# Editing a nanobody against a bacterial peptidyl-prolyl cis-trans isomerase

Target isomerase: MIVQITGKVTYPITLDPTVWIFDDRKLTFSEIFEDGITSEEEREIDELREQAERFNRAMYQQKVTPPVNKSVNRYEKERAVKGTFLMPLLPFLHTSDIHDEAKTAILETSEGEKSVTAEEIRDAYALFAEKGKPLKDDGPIHLYMGDGSNKDEPITGIKKIRFE

Starting nanobody: QVQLVETGGGLVQPGGSLRLSCTASGFTFELYYMNWVRQAPGKGLEWLSRISAGRHVKKYADSVKGRFTISRDNAKNTLYLQMNSLQPDDTAVYFCARGAGPGGGYSFRFDSWGQGTQVTVSS

Backbone model:
Amino acid sequence: MIVQITGKVTYPITLDPTVWIFDDRKLTFSEIFEDGITSEEEREIDELREQAERFNRAMYQQKVTPPVNKSVNRYEKERAVKGTFLMPLLPFLHTSDIHDEAKTAILETSEGEKSVTAEEIRDAYALFAEKGKPLKDDGPIHLYMGDGSNKDEPITGIKKIRFE
Amino acid sequence: QVQLVETGGGLVQPGGSLRLSCTASGFTFELYYMNWVRQAPGKGLEWLSRISAGRHVKKYADSVKGRFTISRDNAKNTLYLQMNSLQPDDTAVYFCARGAGPGGGYSFRFDSWGQGTQVTVSS
Repeated sequence: MIVQITGKVTYPITLDPTVWIFDDRKLTFSEIFEDGITSEEEREIDELREQAERFNRAMYQQKVTPPVNKSVNRYEKERAVKGTFLMPLLPFLHTSDIHDEAKTAILETSEGEKSVTAEEIRDAYALFAEKGKPLKDDGPIHLYMGDGSNKDEPITGIKKIRFE
Repeated sequence: QVQLVETGGGLVQPGGSLRLSCTASGFTFELYYMNWVRQAPGKGLEWLSRISAGRHVKKYADSVKGRFTISRDNAKNTLYLQMNSLQPDDTAVYFCARGAGPGGGYSFRFDSWGQGTQVTVSS
């Protein structure tokens, strides 16, 4: 259950999607692709409004920075671990340090190779869990483009991303 | 140190437009979700818009949807808010805010803020 990043990168890396359920960067499908504000997002916005008095006090006292939002672990505490989750790929691609001359990402899938541009994959999301569990079929990840262009037909069965 | 500096505020007539900018330094800007938040005089904080690190996932509060457009230029470490059809109740201090957590996964949870830029919509 791993995904390898290889090819024209400075640091080839191996991703283990099974640990992403504990990653604070994970998102739901609705958080990425629905136009409106989800119920979970509405609760976050409501918490911001409730903290307005602390914010006003900090700004009134001429502090250089406003108070930090203290909800860093909110998703861990309030999210059901049994949801459907996606992970943004960009932080991992940034870590691997893709070479400037690499223009193509080859996706090695269970049904053969597919390609996307190196620029497109930087804005992609990997679905890695359904009902909080690893994917039953065509895992370890399903790749969705951030612009929603393949929302109805994601690229499935991806085990390696190779930059050329 | 993390720095966010908003610019582009000012006085504008109702129906007018402004473009706000937020210049970021001290962190890897392209990895973070970024947000605009405003505070009208005597009011609480109102979240307005969020843009993903990859710049294609954008969300808007109902109060500004259709009038405001968030964008970013990761090469310039700059966040933008294009504000059209401004009305007097858009008068506020506008802040940019960085999404919380390493790699910017929580766009509605903010760990860094700018000092704000004043927008005044008046005849």

Residues are numbered sequentially along each chain, without an antibody scheme. Nothing here was measured: structures and binding outcomes alike are computational predictions.

## The site

The target offered acidic side chains interspersed with hydrophobic patches. At the start, the nanobody's CDR1 lay against target Leu90, His94 and Arg122. CDR2 reached from target Glu31 and Glu41 to Glu119, Asp123 and Tyr125, while CDR3 and the framework covered a helical stretch bearing target Glu44, Ile45 and Leu48.

Each variant was built on, and compared with, the current lead, meaning the best design so far.

## Y33W, H56Y and F108R

With Y33W, H56Y and F108R, the nanobody ended up with better predicted binding than the start. In CDR1, Trp33 traded a hydrogen bond to target Tyr125 for packing against that ring and target Leu27. In CDR2, Tyr56 stayed beside target Asp123 and Asp147 and also reached Gly146. In CDR3, Phe108 had rested against target Glu41, Glu44 and Ile45, whereas Arg108 lay along Glu40 and Glu44 and formed a salt bridge with Glu31.

A cation plausibly suited those carboxylates better than a phenyl ring, but no edit could be credited alone. All three were carried forward.

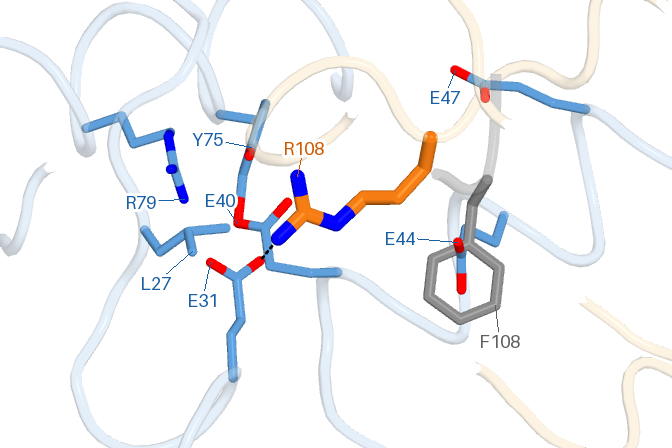
F108R near target Glu31, Glu40 and Glu44, with the old side chain gray, the new one orange and target residues blue. Here and below, any dashes link polar atoms that lie close in one sampled model; the discussion ignores those that don't recur across predictions.

## L31V

For the L31V variant, predicted affinity fell relative to the current lead. Leu31 in CDR1 had spanned target Leu90 and His94, but the shorter valine reached only His94. The pose shifted, and CDR3 lost contacts with target Asp24, Glu40 and Leu48. Leucine's length probably helped seat the nanobody, and it was retained.

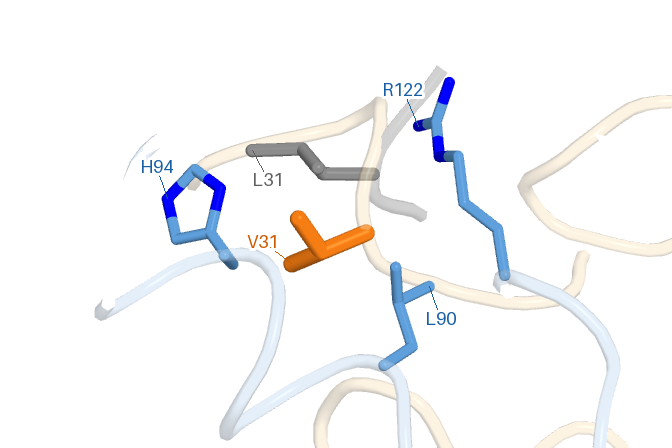
L31V beside target Leu90, His94 and Arg122.

## G54K

The G54K edit severely hurt modelled binding. Gly54 in CDR2 had only grazed target Asp123, and with lysine there the nanobody could not be placed reliably. The loop may have needed glycine's small size or backbone freedom, though no dependable contacts were available to explain the loss.

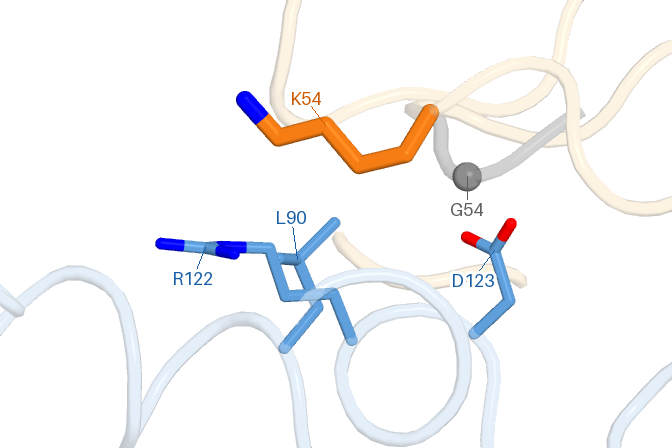
G54K with target Leu90, Arg122 and Asp123.

## E30G, L31A and R109K

The variant carrying E30G, L31A and R109K was expected to bind far more weakly than the current lead. In CDR1, Gly30 gave up the salt bridge to target Arg122, and Ala31 only brushed target Leu90 and His94. CDR3 position 109 had no stable contact before or after. The pose moved, separating binder Trp33 from target Leu27. Trimming CDR1 seemed the likelier cause, although the edits were not separated.

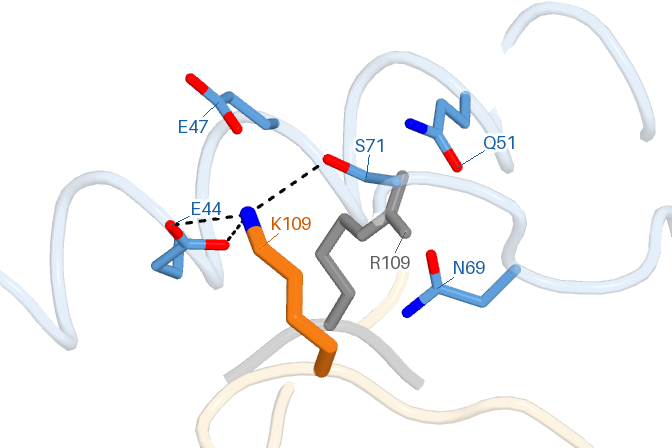
R109K with target Glu44, Glu47 and Asn69.

## G54R

When it came to G54R, predicted binding got worse. Unlike glycine, Arg54 formed a salt bridge with target Glu119 and lay against Arg122 and Asp123, with a backbone hydrogen bond to the latter. However, binder Arg55 lost its own bridge to Glu119, and binder Val57 left target Tyr125 as the pose shifted. The new ion pair apparently just replaced an old one, while bringing like charges together at target Arg122. Gly54 was kept.

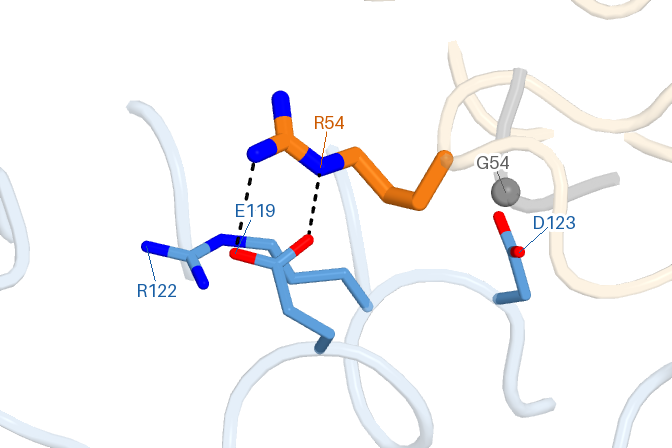
G54R beside target Glu119, Arg122 and Asp123.

## Y56K

Computed binding under Y56K was impaired. The CDR2 tyrosine had covered target Asp123, Gly146 and Asp147, with a backbone hydrogen bond to Asp123. Lys56 instead met target Glu119 in a different pose. Although acidic, this patch seemed to prefer a broad ring to a flexible cation.

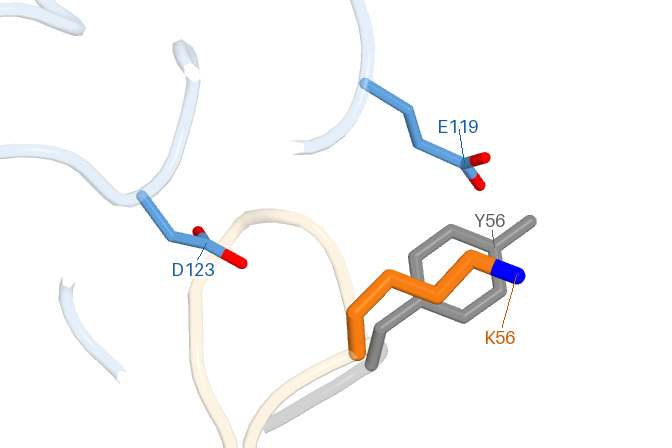
Y56K near target Glu119 and Asp123, with the old binder laid onto the new pose.

## K59F

As for K59F, the nanobody ended up with far worse predicted binding. Lys59 in CDR2 had donated hydrogen bonds to the backbone of target Ser30 and Glu34 and paired with Glu41. Phenylalanine could do neither and merely skimmed target Ile32. In the shifted pose, binder Arg50 also lost its salt bridge to Glu41. The lysine's ammonium group probably served as an anchor that new contacts elsewhere could not replace.

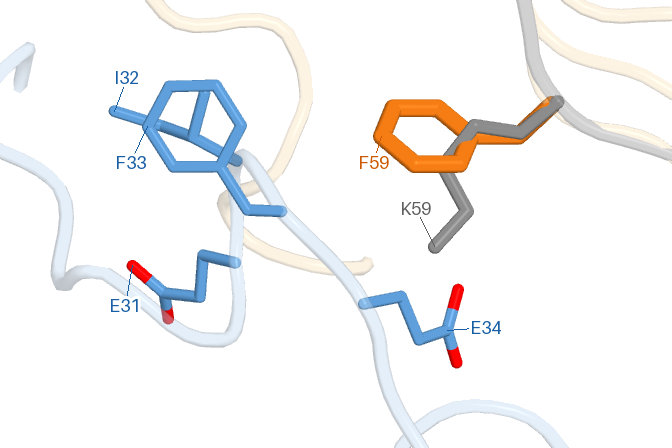
K59F near target Glu31, Ile32 and Glu34, with the old binder laid onto the new pose.

## R55K, V57Y and R109N

For the R55K, V57Y and R109N variant, modelled affinity fell. In CDR2, Lys55 lacked arginine's salt bridge to target Glu119. Val57 had fitted against target Ile32 and Tyr125, whereas Tyr57 lay over Asp123, Gly146 and Asp147. Asn109 in CDR3 made only a glancing contact with target Ser71. The whole pose differed, so the loss could not be assigned to one edit.

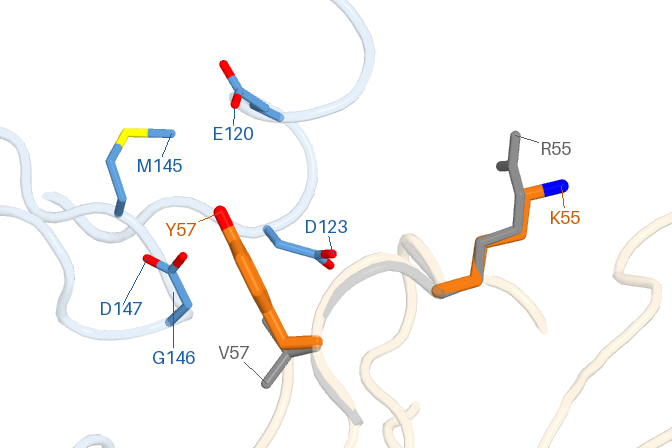
V57Y and R55K near target Asp123, Gly146 and Asp147, with the old binder laid onto the new pose.

## S52Y

The S52Y edit helped predicted binding. Ser52 in CDR2 had hydrogen-bonded to target Asp123. Tyr52 instead set its ring against target Leu27 and hydrogen-bonded to Glu41. As the pose adjusted, binder Thr28, Glu30 and Leu31 gained contacts with target His94, Leu90 and Pro91, respectively.

There were costs, including the salt bridge from binder Arg50 to target Glu41. Tyrosine's combination of nonpolar ring and polar tip, together with the closer CDR1 fit, apparently outweighed them. This variant became the current lead.

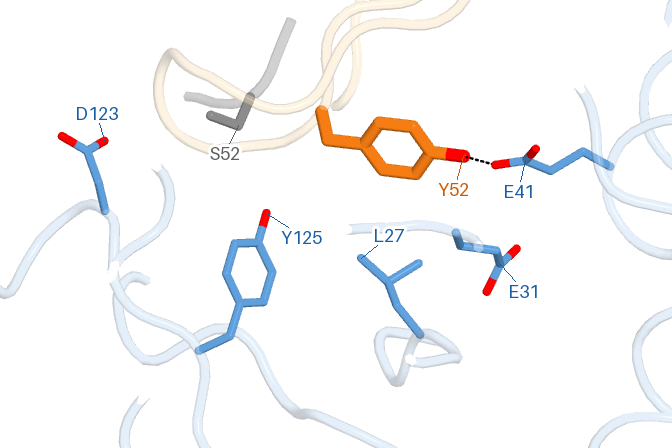
S52Y among target Leu27, Glu41, Asp123 and Tyr125.

## Y52D

The Y52D variant was expected to show much weaker binding than the current lead. Asp52 found a hydrogen bond to target Tyr125 but lost tyrosine's contacts with Leu27 and Glu41, and CDR1 loosened as the pose moved. A short carboxylate was probably a poor match in both reach and charge.

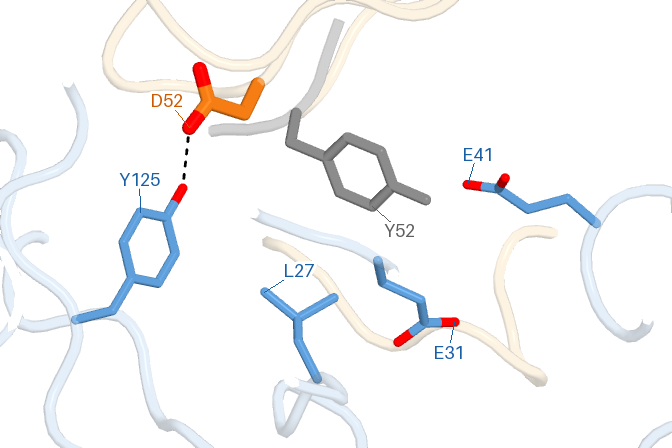
Y52D with target Leu27, Glu41 and Tyr125.

## R50G, Y52F and K59E

With R50G, Y52F and K59E together in CDR2, predicted binding got far worse, and no trustworthy pose emerged. The edits removed the cation paired with target Glu44, the hydroxyl bonded to Glu41, and the ammonium group holding the target backbone at Glu31, Glu34 and Gly36. A more negative loop was plausibly repelled by this acidic surface, but individual contributions remained unknown.

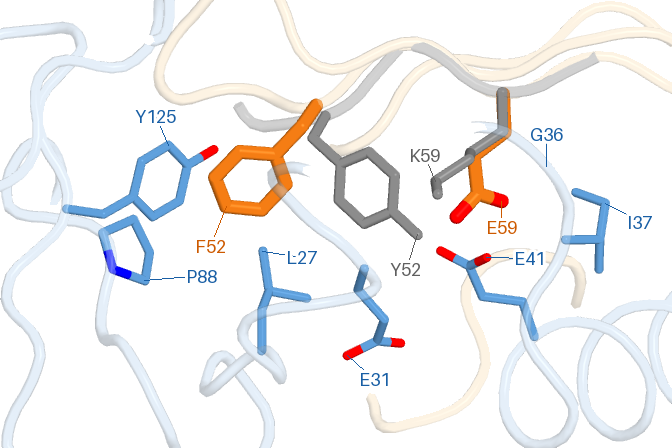
K59E and Y52F near target Leu27, Glu31 and Glu41, with the variant laid onto the earlier design's pose.

## E30W

Modelled binding under E30W was impaired. Trp30 in CDR1 lay against target Leu90 and His94 but forfeited the salt bridge to Arg122. Binder Thr28 also lost target His94, and binder Leu31 lost target Pro91. The large ring seemed to gain its contacts at its neighbors' expense.

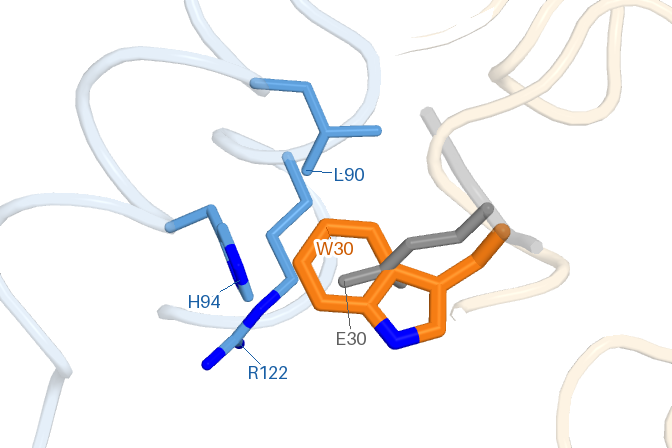
E30W beside target Leu90, His94 and Arg122.

## Y52T, G104P and F110A

As for Y52T, G104P and F110A, predicted binding ended up far worse. Thr52 no longer reached target Leu27 or Glu41. In CDR3, Pro104 met target Glu41 where glycine had grazed Asp24, and Ala110 lost phenylalanine's contact with target Leu48. The pose shifted, breaking the bridge between binder Glu30 and target Arg122. Losing the aromatic rings may have mattered, as may stiffening the loop with proline.

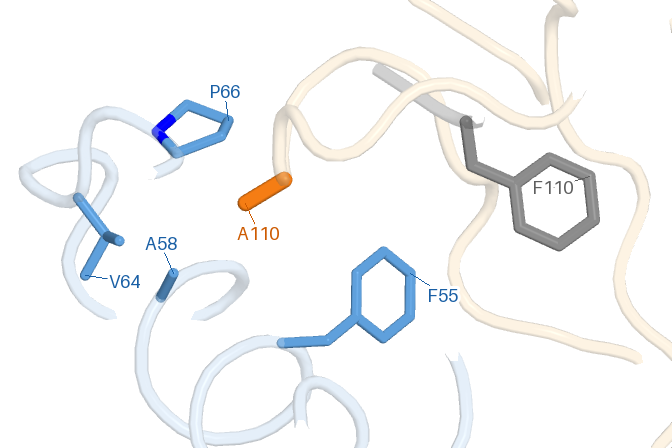
F110A near target Phe55, Ala58, Val64 and Pro66, with the old binder laid onto the new pose.

## R50Y, G104N and R108H

For the R50Y, G104N and R108H variant, computed affinity fell sharply. Binder Arg50 had formed a salt bridge with target Glu44, and binder Arg108 with Glu31 and Glu44. In a shifted pose, their replacements offered hydrogen bonds: Tyr50 took over target Glu41 from binder Tyr52, and His108 engaged target Glu44. Asn104, like glycine, scarcely met target Asp24. Lost positive charge was a reasonable explanation, though no edit was isolated.

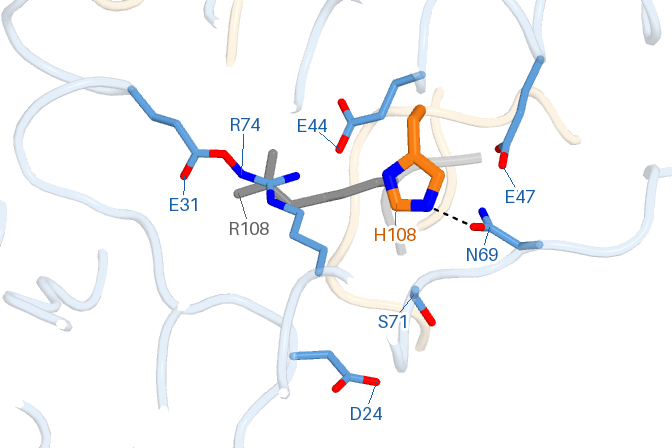
R108H with target Glu31, Glu44 and Glu47.

## A53I

The A53I edit greatly helped predicted binding. Ala53 in CDR2 had made only faint contact with target Tyr125. Ile53 nestled against target Pro88 and Leu90 and made a backbone hydrogen bond to Tyr125, while binder Arg55 gained contact with target Asp123. The branched hydrocarbon apparently filled unused nonpolar space without disturbing the pose. This variant became the current lead.

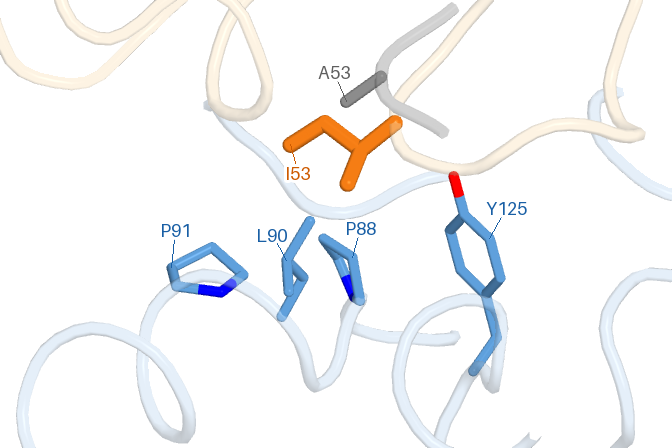
A53I beside target Pro88, Leu90 and Tyr125.

## I53P

The I53P variant was expected to bind more weakly than the current lead. Pro53 kept the contact with target Pro88 and the backbone hydrogen bond to Tyr125 but missed Leu90. Binder Lys59 also lost target Ile37. Proline's compact ring probably covered too little of the hydrophobic patch.

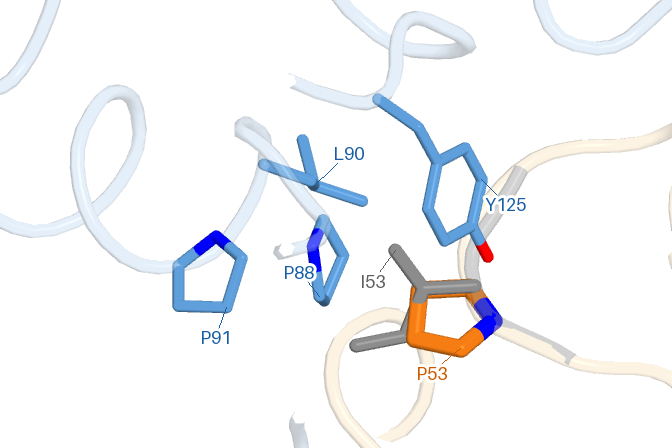
I53P with target Pro88, Leu90 and Tyr125.

## I53D

When it came to I53D, modelled binding got far worse. Asp53 still touched target Pro88 but lost Leu90 and the backbone hydrogen bond to Tyr125. A new contact between binder Tyr106 and target Val72 did not compensate. Stripping water from a carboxylate beside nonpolar residues is costly, which may explain why aspartate fared worse than proline.

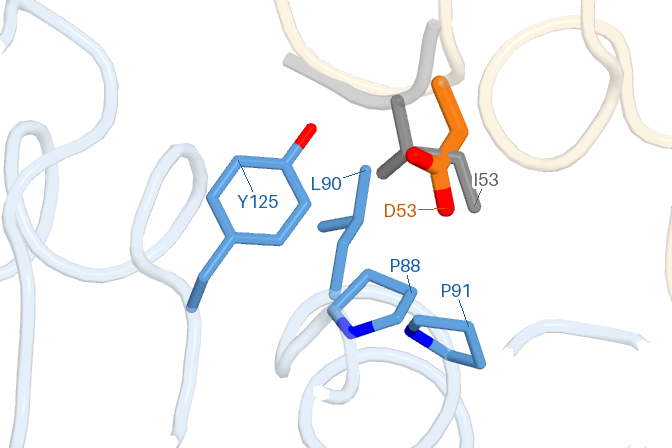
I53D with target Pro88, Leu90 and Tyr125.

## What this target wants from a binder

The best design overall carried Y33W, S52Y, A53I, H56Y and F108R. It was predicted to bind far better than the start, with a confidently modelled interface.

Final nanobody: QVQLVETGGGLVQPGGSLRLSCTASGFTFELYWMNWVRQAPGKGLEWLSRIYIGRYVKKYADSVKGRFTISRDNAKNTLYLQMNSLQPDDTAVYFCARGAGPGGGYSRRFDSWGQGTQVTVSS

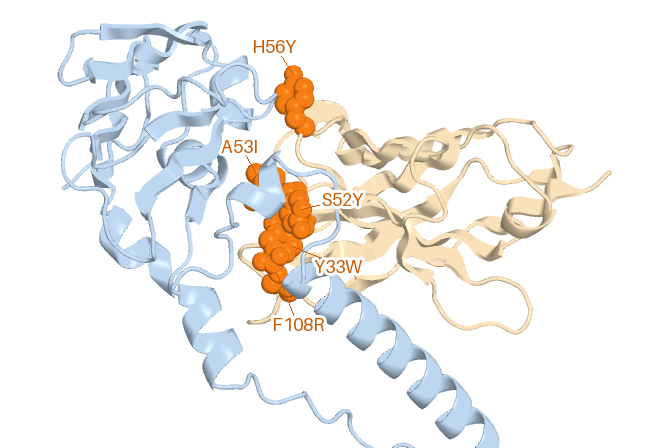
The final complex, with the target pale blue, the binder pale orange and side chains that differ from the start as orange spheres.

The predictions favored a closely fitted CDR2: isoleucine at 53 against target Pro88 and Leu90, tyrosine at 52 spanning target Leu27 and Glu41, glycine at 54, and an aromatic ring at 56. In CDR1, they favored leucine's reach at 31 and glutamate at 30 opposite target Arg122.

They also favored cations with well-placed partners, most clearly binder Lys59 at the target backbone and Glu41. Support for binder Arg50, Arg55 and Arg108 at acidic residues, and for Trp33, Val57 and Phe110 on nonpolar ones, was less direct because those positions changed only in combined edits.

Positive charge alone was not enough, since cations at binder positions 54 and 56 lowered predicted binding. The predictions likewise argued against aspartate at 52 or 53, shorter side chains at 31, and aromatic rings in place of the charged anchors at 30 and 59.